# Fitting a minibinder to an Acidocella DUF934 protein

How do you grip a surface where oily and charged side chains sit side by side? This site on a DUF934 domain-containing protein from Acidocella mixes phenylalanines with arginines and aspartates, so a binder must cover nonpolar patches without stranding charges away from water.

Target sequence: MAIINAQGQEVADSWSAAAPGAAPAPYTIIPLAELPPAGSPLPAPLGVQIPPGAALETIAPRLGSFALIAIEFPKFRDGRGFTLARNLRLKYGFKGEIRAVGHVIPDQFAALLRCGFSTLSTSPEHPAAQWRLASSTPENPAHPGQLLSRLMSRGLAA

Starting binder: QYKLTLDNGIEVEIDASKNGFYFVFVKDNVYMIYFDYKKKKATVYKNDGSEIIYKLKDNEFIKI

Modelled complex:
């Protein structure tokens, strides 16, 4: 498992998943359901992992406590995480790292970036080299129509 | 290529020669579409976890 940045490059990972029931510690990612109650002191930097069904309005008052939000992708065909990231950036102004964890594939890379993901964790089926290849497409089409056209013409299926 | 027309009227051009993902950005929402080449099936994955399924039949997508 590797962490891939927005340029498709493998980077060192300073974060670790919190053990079940463990007290929060700097550079740990805690499942949302295990987060201490509001008002409890929290270490910094802290990460939270949210499921694809998370209600962002209930998390919003505490967004300032997190340097990283990991969004779960339970399967390739669960697209809810894309809307979560887009809302975190556009509606709630979250500036920290947004990380895709679980079942994401390189075909989705451009959409992940457009939604505001900073990083992703790889799976054995899609190692870092595939993500670097996906990122080497010429820098941008300026809008979604060009992305769809490129996917069709270059065989970079998504 | 074949046009898939979504419930909101947005058209997406689907390359029916291979599997593929397509993403439609509408305000704060992102709609993911997966085309299964083997089954000639496009699935639109909605934010509530529900799905809308279309079959490609006679050069057009038909909701099923």

The structures and binding effects here are computed, not measured. Each variant is compared with the baseline, the best design so far. Positions up to 64 belong to the binder, and every higher number below belongs to the target.

1. Would the binder bind better or worse with D to Y at position 15 and K to Y at position 46? D15 has no steady target contact, and K46 grazes R80. Prediction: much worse. No reliable pose emerges, and neither tyrosine can be blamed separately.

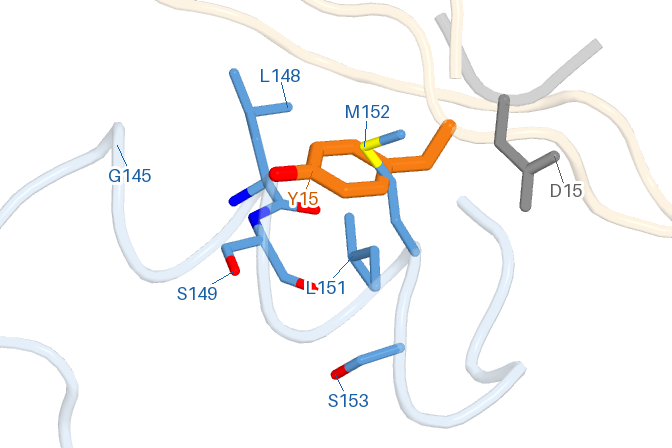
D to Y at position 15, laid onto the earlier pose near L148, L151 and M152, with old side chains gray, new ones orange and target residues blue. The close-ups each come from a single predicted structure, whose polar contacts are dashed; the discussion ignores those that don't recur across predictions.

2. What does F to L at position 21 do to the bound state? This strand residue rests on I105, D107 and Q108. Prediction: its stability barely changes. The pose shifts and leucine keeps only Q108, while F25 gains A111, which may compensate.

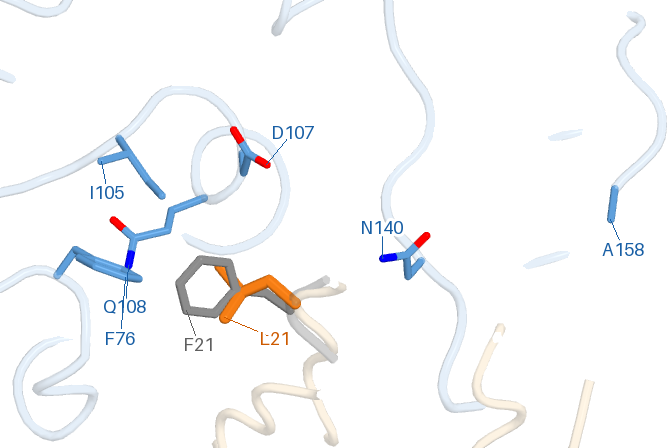
F to L at position 21, with I105, D107 and Q108.

3. True or false: S to K at position 17 with N to D at position 47 favors binding. S17 makes no lasting contact, while N47 touches and hydrogen-bonds to T83. Prediction: false; binding is about the same. K17 stays free, and D47 touches T83 without the hydrogen bond, suggesting that bond is dispensable.

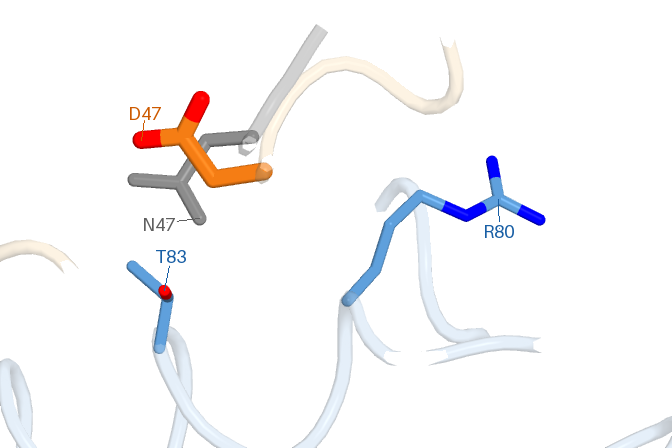
N to D at position 47, with R80 and T83.

4. Does binding improve or suffer with D to P at position 15? This loop aspartate has no regular partner on the target. Prediction: neither. The pose moves, but proline also stays off the interface, and the loop apparently tolerates its rigidity.

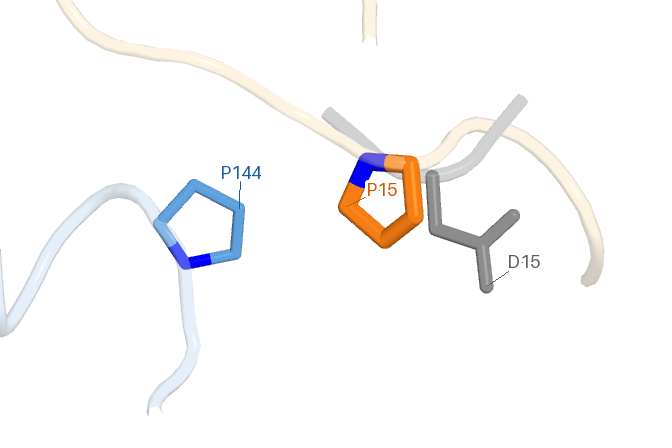
D to P at position 15 near P144, with the old binder laid onto the new pose.

5. How does F to Y at position 23 affect the complex? F23 sits on a strand against F82, Q108 and A111. Prediction: it is destabilised. Tyrosine keeps F82 and A111, but both it and F21 lose Q108 as the pose shifts. The added hydroxyl may be awkward to accommodate here.

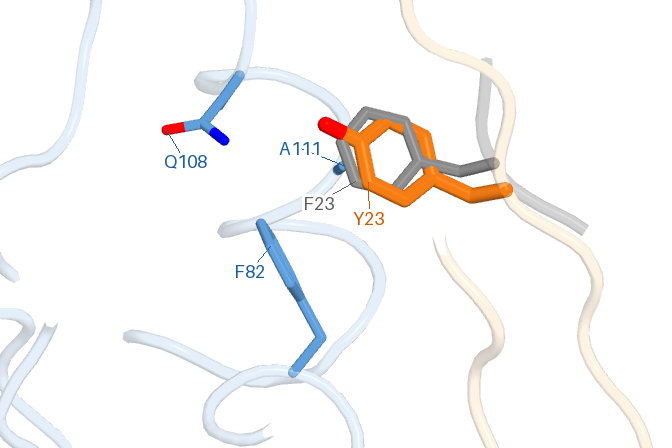
F to Y at position 23, with F82, Q108 and A111.

6. True or false: F to L at position 25 helps binding. The ring lies against R86, R114 and C115. Prediction: false; it strongly disfavors binding. The model finds no dependable pose. A flat aromatic face can stack against arginines, which leucine probably cannot imitate.

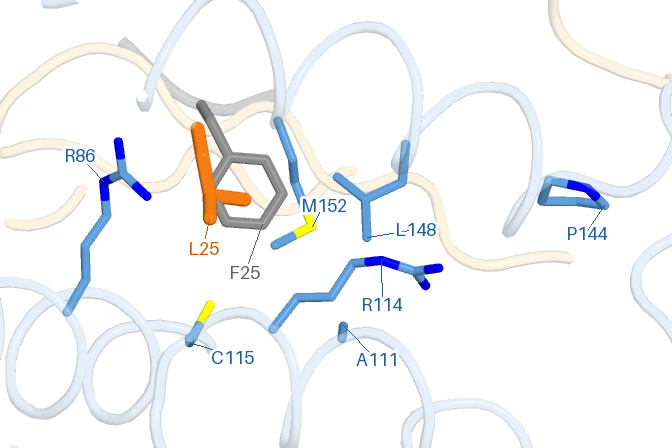
F to L at position 25, with R86, R114 and C115.

7. Is binding stronger or weaker after K to R at position 18? This loop lysine makes no steady contact. Prediction: it should be similar. The pose shifts, but arginine keeps the charge and likewise finds no partner.

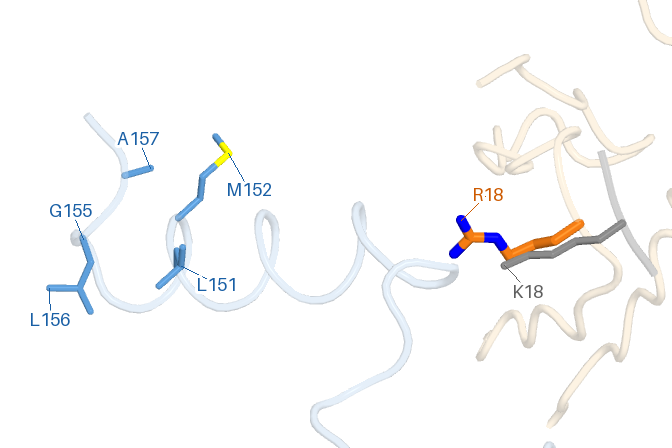
K to R at position 18, near L151, M152 and L156.

8. What is the impact of V to I at position 30? V30 nestles against F82, R86 and C115, and its backbone hydrogen-bonds to T83. Prediction: the bound state is greatly destabilised. Isoleucine retains only R86, the pose moves and F21 loses D107. The space seems too tight for an extra carbon.

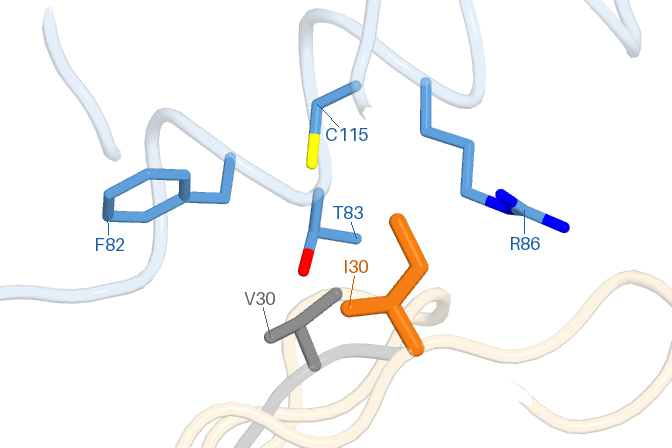
V to I at position 30, with F82, T83, R86 and C115.

9. True or false: F to V at position 23 strengthens binding. The baseline ring contacts F82, Q108 and A111. Prediction: false; binding weakens. Valine touches F82 and A111 in a different pose. Its short, branched side chain may fill the space poorly.

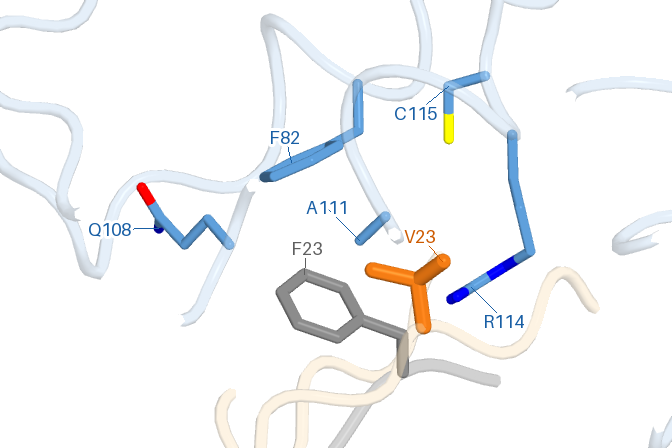
F to V at position 23, with F82, Q108 and A111.

10. Would E to D at position 13 with F to L at position 23 help or hurt binding? E13 is off the interface, while F23 meets F82, Q108 and A111. Prediction: neither. D13 stays unengaged, and leucine keeps only A111. In the shifted pose, F25 loses C115, M32 loses G79 and N47 trades T83 for R80. A new salt bridge from D28 to K91 may offset the losses.

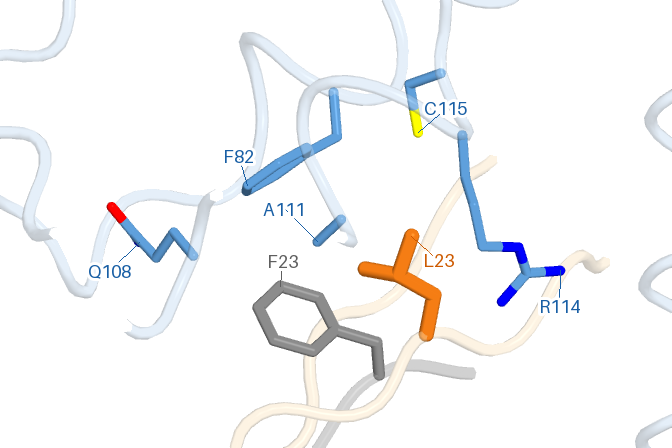
F to L at position 23, with F82, Q108 and A111.

11. How does the complex respond to G to L at position 20 and Y to R at position 34? G20 has no stable contact, and Y34 leans on R77. Prediction: it is strongly destabilised. L20 finds no partner, R34 touches F76 instead of R77, and V30, M32 and N47 lose contacts as the pose shifts. Repulsion from R77 or crowding at position 20 could be responsible.

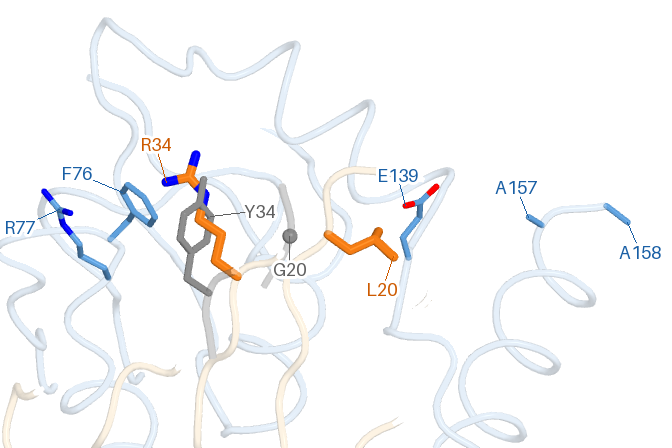
Y to R at position 34 and G to L at position 20, with F76, R77 and E139.

12. True or false: F to I at position 23 with Y to K at position 45 favors binding. F23 touches F82, Q108 and A111, and Y45 rests on R77. Prediction: false; binding is much weaker. I23 keeps F82 and A111 and gains a backbone hydrogen bond to R114, while K45 only brushes R77. F21 slides from I105 to F82 and A111, and V30 loses F82 and its bond to T83. Altered shape, charge repulsion or both may be at work.

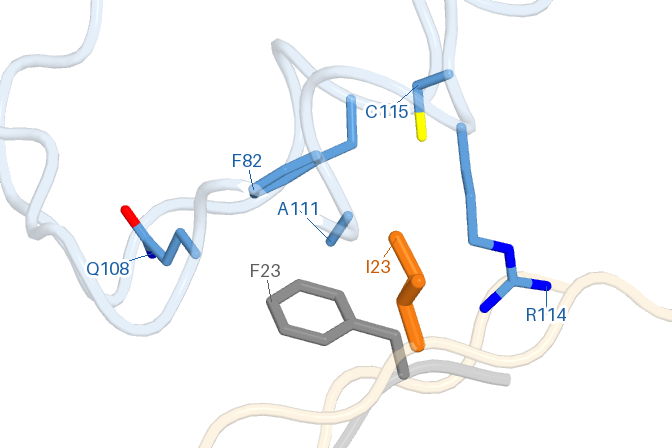
F to I at position 23, with F82, A111 and R114.

13. Does the binder hold better or worse with F to K at position 25 and G to N at position 49? F25 contacts R86, R114 and C115, while G49 skims R80. Prediction: far worse. No trustworthy pose appears. Losing the ring and placing a positive charge between arginines is a plausible cause, though N49 may contribute.

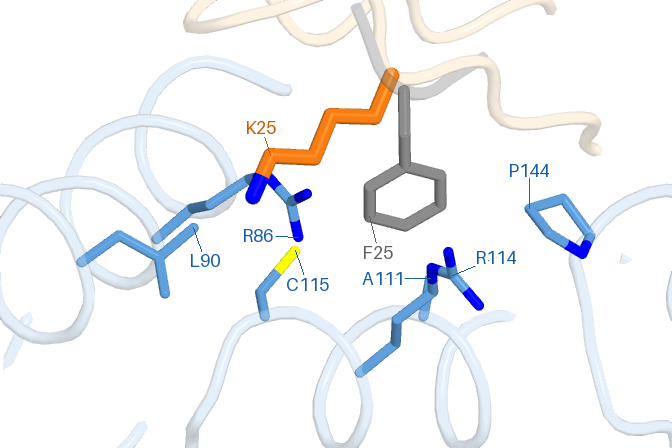
F to K at position 25, laid onto the earlier pose near R86, R114 and C115.

14. What happens to the bound state with V to L at position 12 and F to I at position 25? V12 lacks a steady contact, and F25 lies on R86, R114 and C115. Prediction: it is severely destabilised. The pose is uncertain. The edits cannot be separated, but the result fits a need for the ring at position 25.

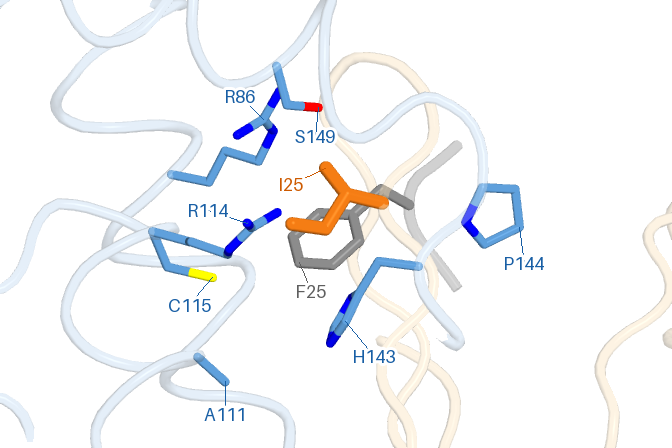
F to I at position 25, with R86, R114 and C115.

15. True or false: I to S at position 10 with E to Y at position 11 favors binding. Neither strand residue consistently touches the target. Prediction: true. The replacements make no steady contact either, so contacts do not explain the gain. Both edits enter the baseline.

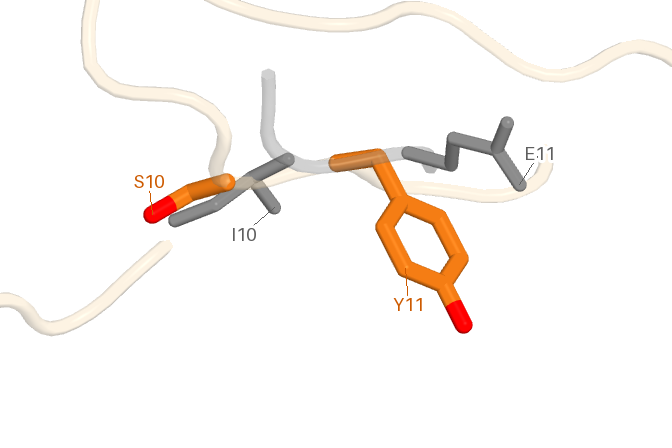
I to S at position 10 and E to Y at position 11, with no target residue close enough to draw.

16. Would binding be better or worse after N to H at position 47? This loop asparagine touches and hydrogen-bonds to T83. Prediction: better. Histidine keeps the contact without the bond, and its ring may cover the threonine more fully than asparagine or aspartate. The edit joins the baseline.

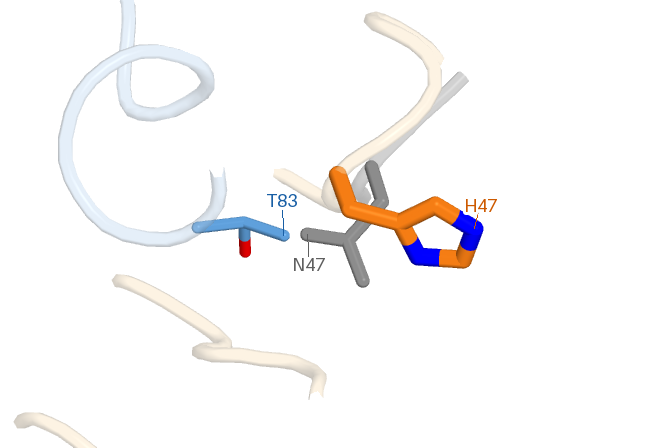
N to H at position 47 beside T83, with the old binder laid onto the new pose.

17. How do Y to L at position 45 and D to N at position 48 affect the complex? Y45 lies against R77, and D48 grazes R80. Prediction: it is destabilised. L45 touches D78 and R80 instead of R77, and N48 still barely reaches R80. Losing the ring or the negative charge near these arginines could explain it.

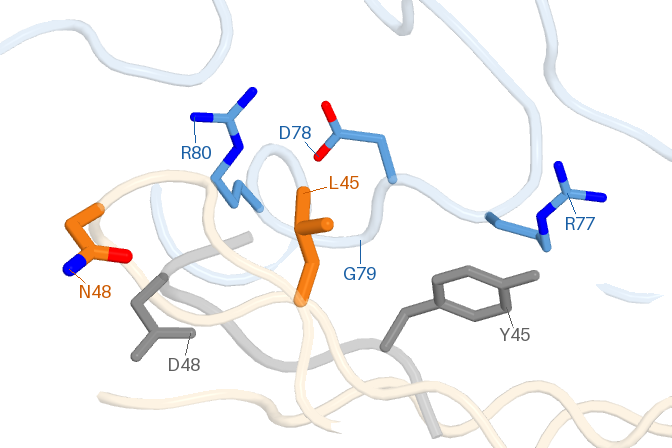
Y to L at position 45 and D to N at position 48, with R77, D78 and R80.

The best design is variant 16, carrying S10, Y11 and H47, and it is predicted to bind far better than the start.

Final binder: QYKLTLDNGSYVEIDASKNGFYFVFVKDNVYMIYFDYKKKKATVYKHDGSEIIYKLKDNEFIKI

Its confidently modelled interface also includes a target loop. S10 touches P144, V12 touches A142, and Y11 rests on H143 with a hydrogen bond between their backbones. F21 and Y22 reach N140. The contacts at positions 10 and 11 were not steady in variant 15, so they only tentatively explain its gain.

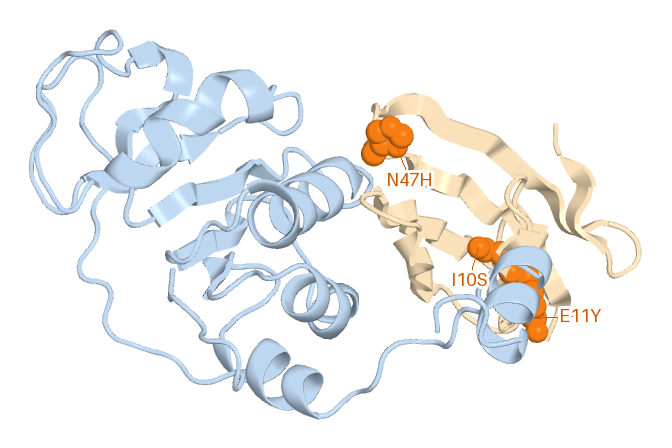
The final complex, with the target pale blue, the binder pale orange and side chains changed from the start as orange spheres.

So what does this target want? The predictions favor a nonpolar strand face with closely fitted shapes: phenylalanine at position 25 against R86, R114 and C115, and valine at position 30 beside F82 and T83. Position 23 suits phenylalanine, while leucine is tolerated there in a paired edit and at position 21 alone. Histidine is preferred at position 47, as is the S10 and Y11 pair. Tyrosines at positions 34 and 45 look worth keeping beside R77, though both were changed only alongside other edits.

The predictions argue against losing the ring at position 25, enlarging position 30, or using tyrosine or valine at position 23. More tentatively, they discourage isoleucine at position 23 and positive charges facing the target's arginines.